# Designing a minibinder for 3-hydroxybutyryl-CoA dehydratase

The target was 3-hydroxybutyryl-CoA dehydratase from a Gammaproteobacteria bacterium.

Target sequence: MDAQRYYEDVEVGQPLVERVVTPTRRLAVQFAGASGDFYEIHYDKDFAIQAGFPDVIVHGAQKAAFITQMLTSWMGLDGVLKKVRCSFRGVDFFGVALTCNGKVTAKHIEGNQHCVTREVWMDNARGVRTTLGGGVVVLPSRAGMRVNQPQRAGERR

Starting binder: MIEIELEKPDNGESILAFIQDVLRSFPRQKGKAIIRITDKDGTTTIVVEFEYDEDGELLIRFL

All structures and effects on binding described here were predicted by computer, not measured.

## The first strand

The first mutant, Ile2Val, ranked level with the starting design, which remained the template. Binder Ile2 had only grazed target Leu81 and Lys82, and valine could not be placed reliably. The lost methyl group apparently contributed little.

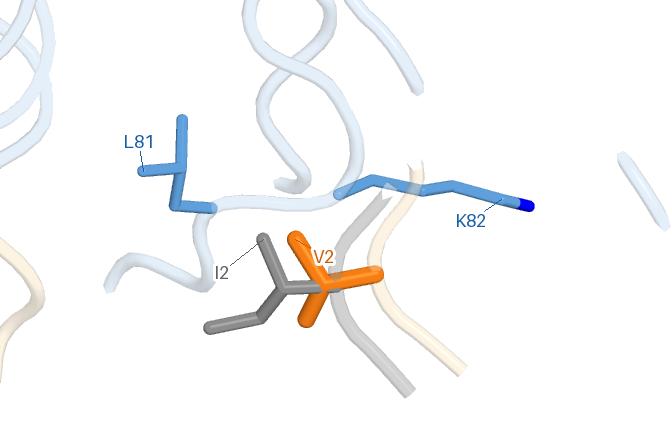
Ile2Val near target Leu81 and Lys82, with the old side chain in gray, the new one in orange and target residues in blue. In every panel, a dashed line is a polar contact in that particular model; some don't hold up in repeat predictions, and the text doesn't count them.

Leu6Val was neither favored nor disfavored by the calculation and was not kept. Leucine had rested against target Cys86, whereas the shorter valine just brushed Cys86 and Phe88. A looser hydrophobic contact seemed tolerable.

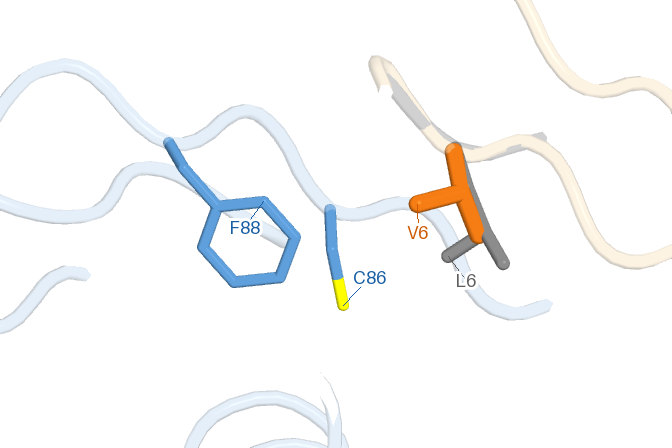
Leu6Val beside target Cys86 and Phe88.

Leu6Asn ranked lower than the template. Asparagine found no well-defined position to replace leucine's contact with target Cys86. Since valine was tolerated, the likely difficulty was a polar amide in nonpolar surroundings.

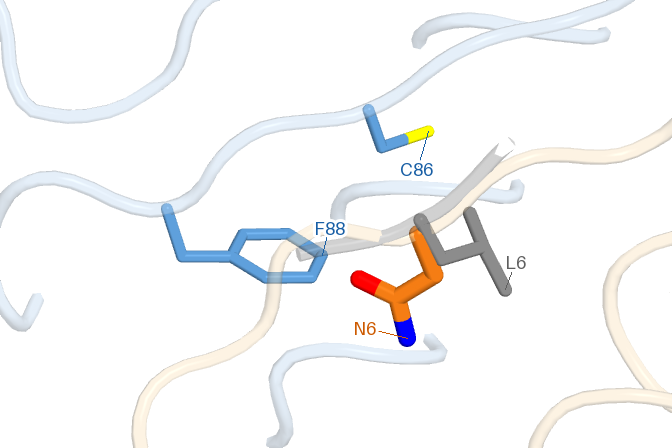
Leu6Asn with target Cys86 and Phe88.

## The helix, the strand and an outlying loop

Ser25Glu, in the binder's helix, was strongly favored by the calculation and became the template. Serine had touched target Ala65 and Thr68. Glutamate kept both contacts, reached Gln69 and formed a backbone hydrogen bond with Thr72, so its greater length probably covered the target helix better.

Other contacts shifted too. Binder Val22 met target Ala64, and binder Glu13 left Tyr39 to pack against His42 and hydrogen-bond to the Gly60 backbone. Binder Asp21 lost its hydrogen bond to target Ser35 but also escaped the like charge of Asp37.

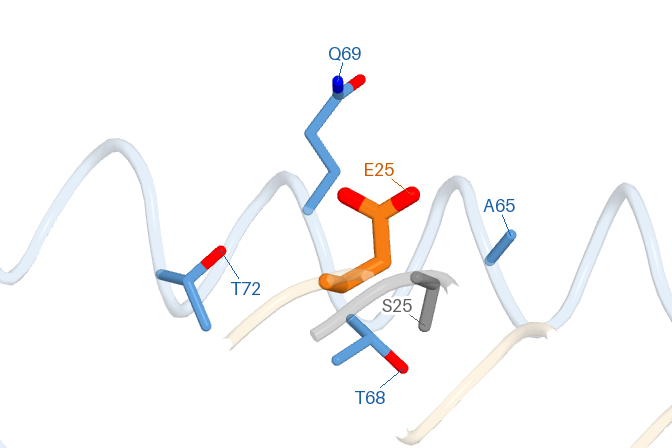
Ser25Glu alongside target Ala65, Thr68, Gln69 and Thr72.

The strand mutant Ile4Val ranked far lower. Both side chains lay against target Val84, but binder Val22, Phe26 and Gln29 lost contacts with target Ala64, Thr72 and Leu81, respectively. Isoleucine's extra carbon may have supported the packing that positioned them.

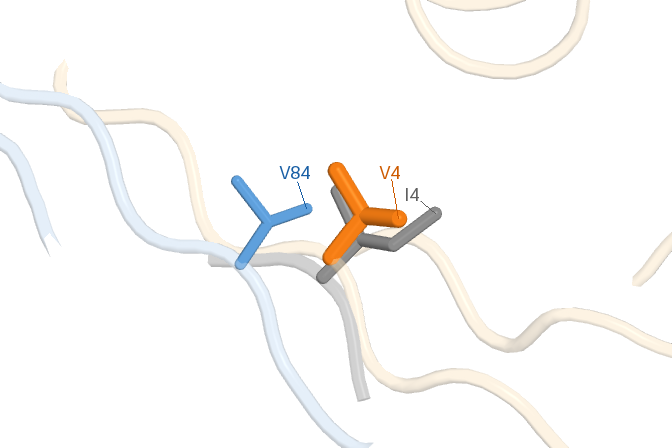
Ile4Val next to target Val84.

The calculation strongly disfavored Lys40Tyr. Neither side chain at this loop position made a lasting contact with the target, although binder Val22 and Glu25 parted from target Ala64 and Ala65. Any effect was presumably indirect, and the contacts did not reveal its cause.

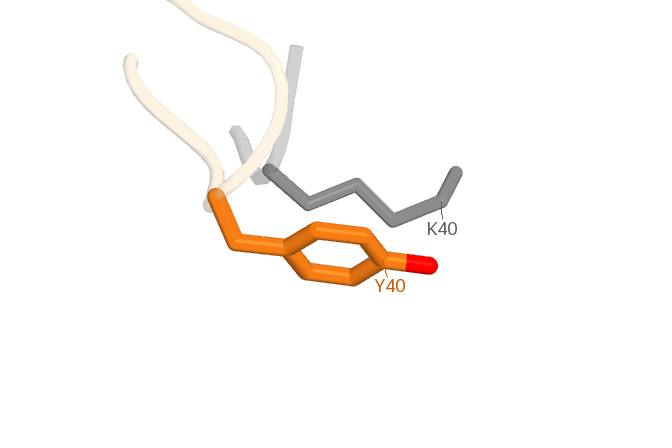
Lys40Tyr, with no target residue near enough to be drawn.

## Strand, loops and the helix face

A mutant combining Leu6Met and Phe26Asn ranked lower. In the strand, methionine added target Phe88 to the Cys86 contact. In the loop after the helix, asparagine retained target Thr72 and Leu81 but lost Thr68. Binder Arg28 gained contacts with target Leu77, and Val22 replaced Ile4 against target Val84. An amide may have suited Leu81 poorly, but the two mutations' effects could not be separated.

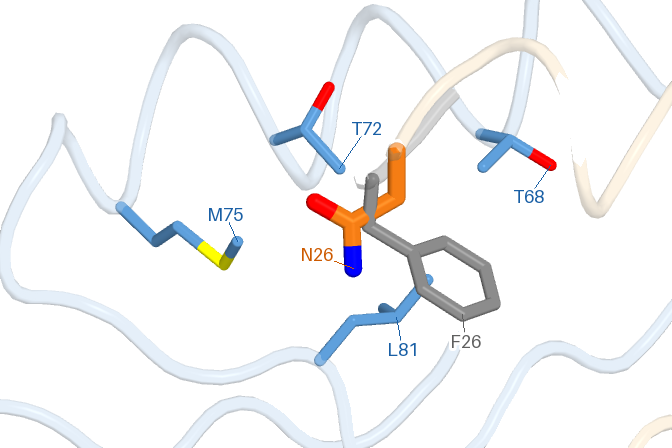
Phe26Asn among target Thr68, Thr72, Met75 and Leu81.

Glu13Ser together with Asp21Tyr was disfavored by the calculation. Binder Glu13, in the loop before the helix, had hydrogen-bonded to target His42 and the Gly60 backbone and packed against His59. Serine made only glancing contacts. Tyrosine at 21 kept target Phe31 and traded Ala61 for Ala34, Ser35 and Ala65. Lost hydrogen bonds, added bulk or both could have been responsible.

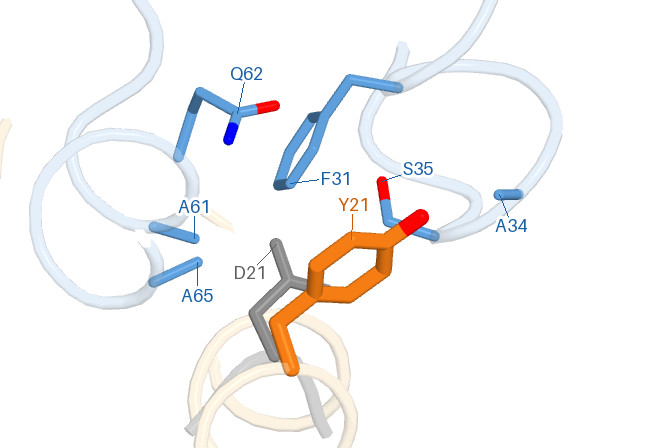
Asp21Tyr with target Phe31, Ala34, Ser35, Ala61 and Ala65.

Ile2Glu ranked far below the template. Isoleucine's light touch on target Leu81 and Lys82 gave way to a glutamate with no reliable placement. Because valine had been tolerated, this strand position may have needed a hydrophobic, β-branched residue, perhaps for the binder's own fold. Its sparse target contacts could not account for so large a drop.

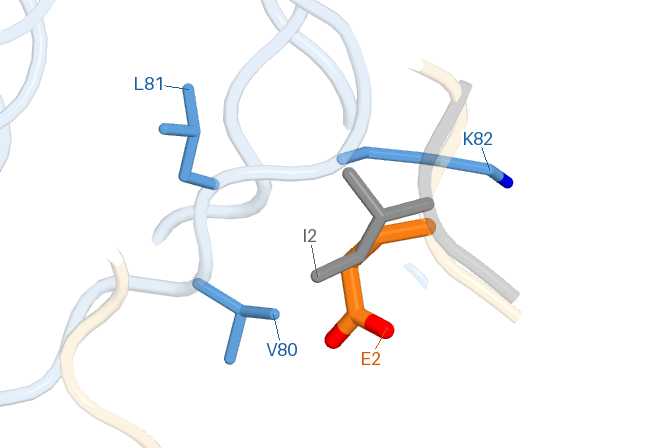
Ile2Glu near target Val80, Leu81 and Lys82.

Phe18Leu was strongly disfavored. From the binder's helix, phenylalanine had spanned target Gly60, Ala61 and Phe88, and leucine fell short of Gly60. Binder Glu25 also lost its backbone hydrogen bond to target Thr72. Glycine and alanine leave room for a broad, flat ring, which leucine probably could not fill.

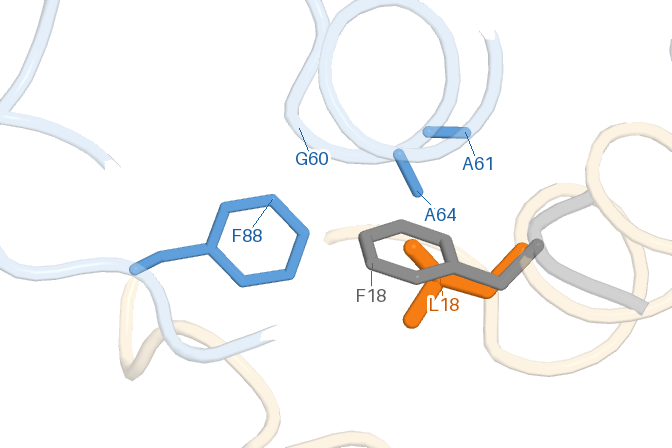
Phe18Leu facing target Gly60, Ala61, Ala64 and Phe88.

A turn further along the helix, Val22Thr ranked much lower. Valine had packed against target Ala64 and Thr68, which threonine scarcely reached, and binder Glu25 and Gln29 lost target Gln69 and Leu81. The two side chains have nearly the same shape, so the likely cost was putting a hydroxyl where a methyl had fitted.

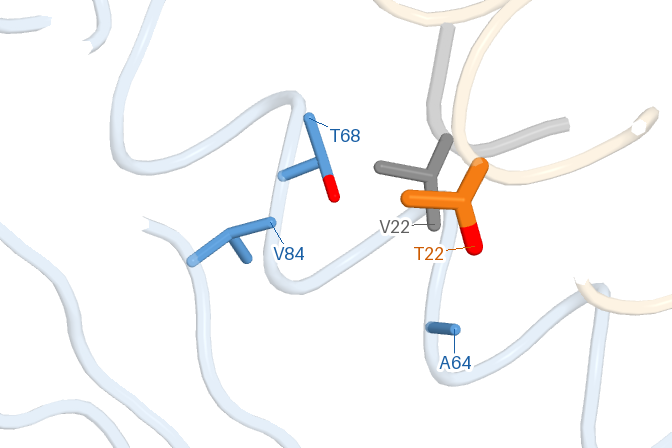
Val22Thr opposite target Ala64, Thr68 and Val84.

The loop mutation Asn11Ala was disfavored by the calculation. Binder Asn11 had made a backbone hydrogen bond with target Tyr39, which alanine only skimmed, and binder Lys8 now lay near the like-charged target Arg89. Asparagine often stabilizes turns, so the loop's shape may have suffered.

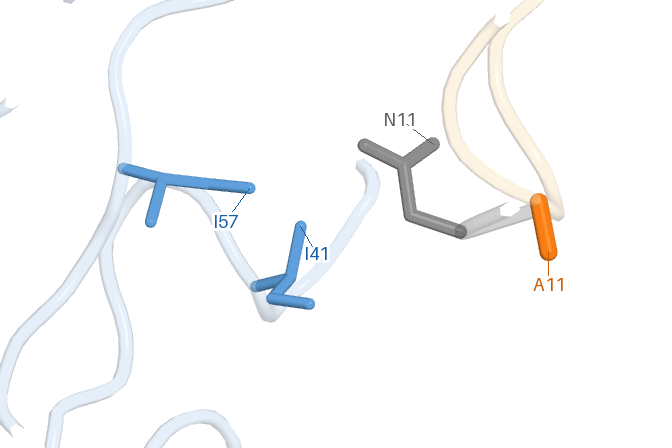
Asn11Ala with target Ile41 and Ile57.

## The helix at positions 21 and 25

Asp21Ala ranked higher and became the template, which now carried Glu25 and Ala21. Both aspartate and alanine lay against target Phe31 and Ala61, so new contacts did not explain the gain. Alanine probably avoided the cost of burying a charge against nonpolar residues, and it also forms helices more readily.

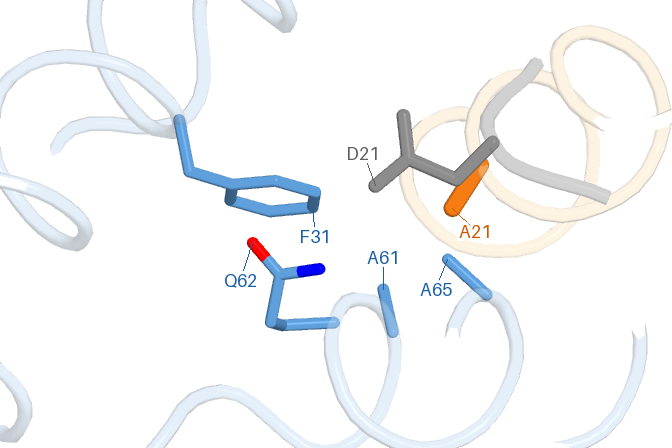
Asp21Ala beside target Phe31, Ala61, Gln62 and Ala65.

Pairing Ile2Glu with Glu25Leu gave a mutant that ranked far lower. Glu2, like Ile2, only grazed target Leu81 and Lys82. Leu25 kept the packing against target Ala65, Thr68 and Gln69 but lacked the hydrogen bond that Glu25 made to Gln69 in this template. Binder Gln29 also lost its bond to the target Leu81 backbone. Ile2Glu alone had been strongly disfavored earlier, so the result said little about leucine at 25.

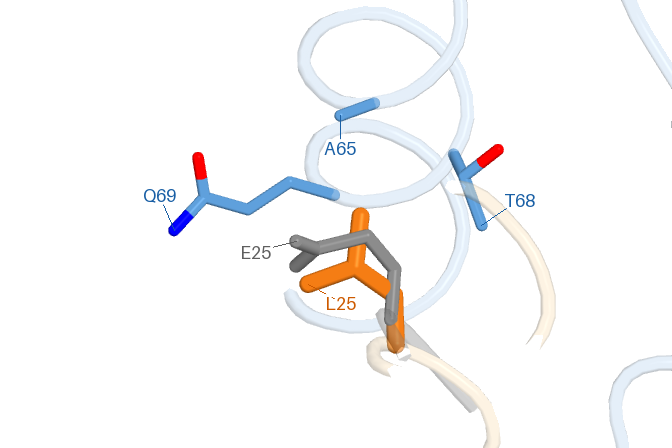
Glu25Leu against target Ala65, Thr68 and Gln69.

The calculation strongly disfavored Ala21Ile. Isoleucine kept alanine's contacts with target Phe31 and Ala61 and added Ser35 and Ala65. More contacts evidently did not mean a better fit: the bulky, β-branched side chain probably crowded a site that suited a single methyl group.

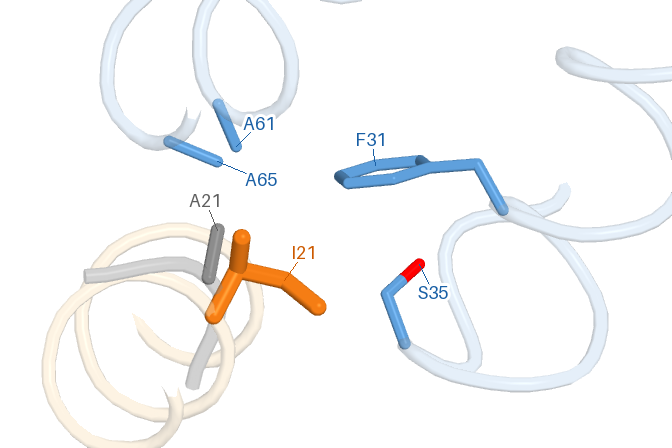
Ala21Ile among target Phe31, Ser35, Ala61 and Ala65.

## The flanking loops and a further strand

Pro9Trp ranked lower. Both residues rested on target Phe88, and binder Glu7 gained a backbone hydrogen bond to it. However, binder Asn11 lost its bond to target Tyr39, and Lys8 approached target Arg89. Proline's rigid ring may have held this loop in a more suitable shape.

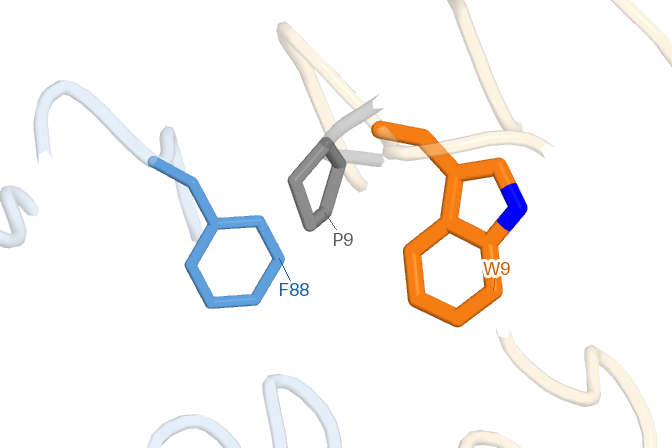
Pro9Trp next to target Phe88.

Phe26Leu with Arg61Lys was favored by the calculation, and both mutations were kept. Leucine retained phenylalanine's contact with target Leu81 but gave up Thr68. Binder position 61, in the fourth strand, had no steady target contact with either side chain. Binder Glu7 gained a backbone hydrogen bond to target Phe88, while Glu25 left Ala65 and Lys8 neared Arg89. A smaller hydrophobic residue at 26 may have eased the fit, but neither mutation was tested alone.

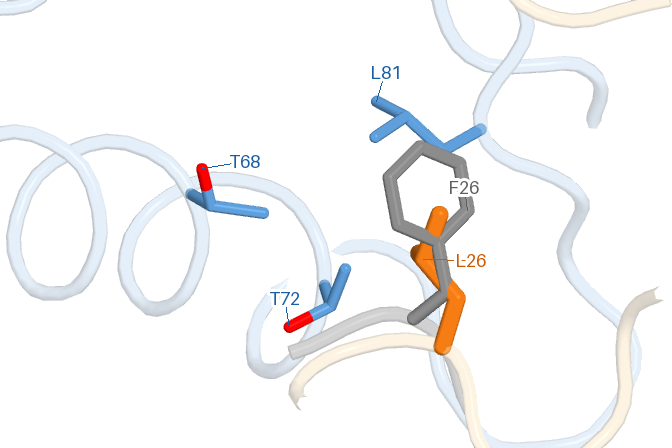
Phe26Leu with target Thr68, Thr72 and Leu81.

## What the target wants from a binder

The best design carried Asp21Ala, Ser25Glu, Phe26Leu and Arg61Lys. It ranked far above the start, and its interface was predicted with confidence.

Final binder: MIEIELEKPDNGESILAFIQAVLRELPRQKGKAIIRITDKDGTTTIVVEFEYDEDGELLIKFL

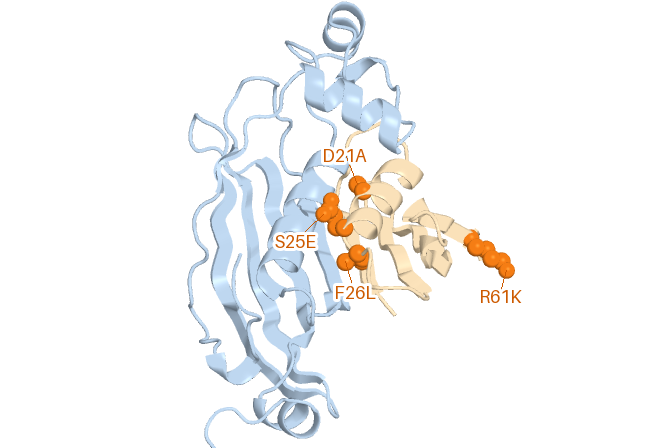
The final complex, with the target in pale blue, the binder in pale orange and side chains that differ from the start as orange spheres.

The predictions favored a binder whose first strand paired with the target's. Binder Glu3, Glu5 and Glu7 made backbone hydrogen bonds along target Lys82, Val84, Cys86 and Phe88, and Glu5 formed a salt bridge with Lys83. The intervening binder positions preferred hydrophobic residues: isoleucine or valine at 2, isoleucine at 4, and leucine or valine at 6.

On the binder's helix, the calculation favored an aromatic ring at 18 over target Gly60 and Phe88, a small nonpolar residue at 21 against Phe31 and Ala61, valine at 22, and a long glutamate at 25 reaching Gln69. In the loops it preferred Pro9, Asn11 and Lys40 to their replacements. Evidence for binder Glu13 at target His42, and for binder Leu26 at target Leu81, came only from paired mutations.

The predictions argued against polar residues at binder positions 2, 6 and 22, smaller side chains at 4 and 18, and charge or bulk at 21. Matching each side chain's size and polarity to its site appeared to matter more than adding contacts.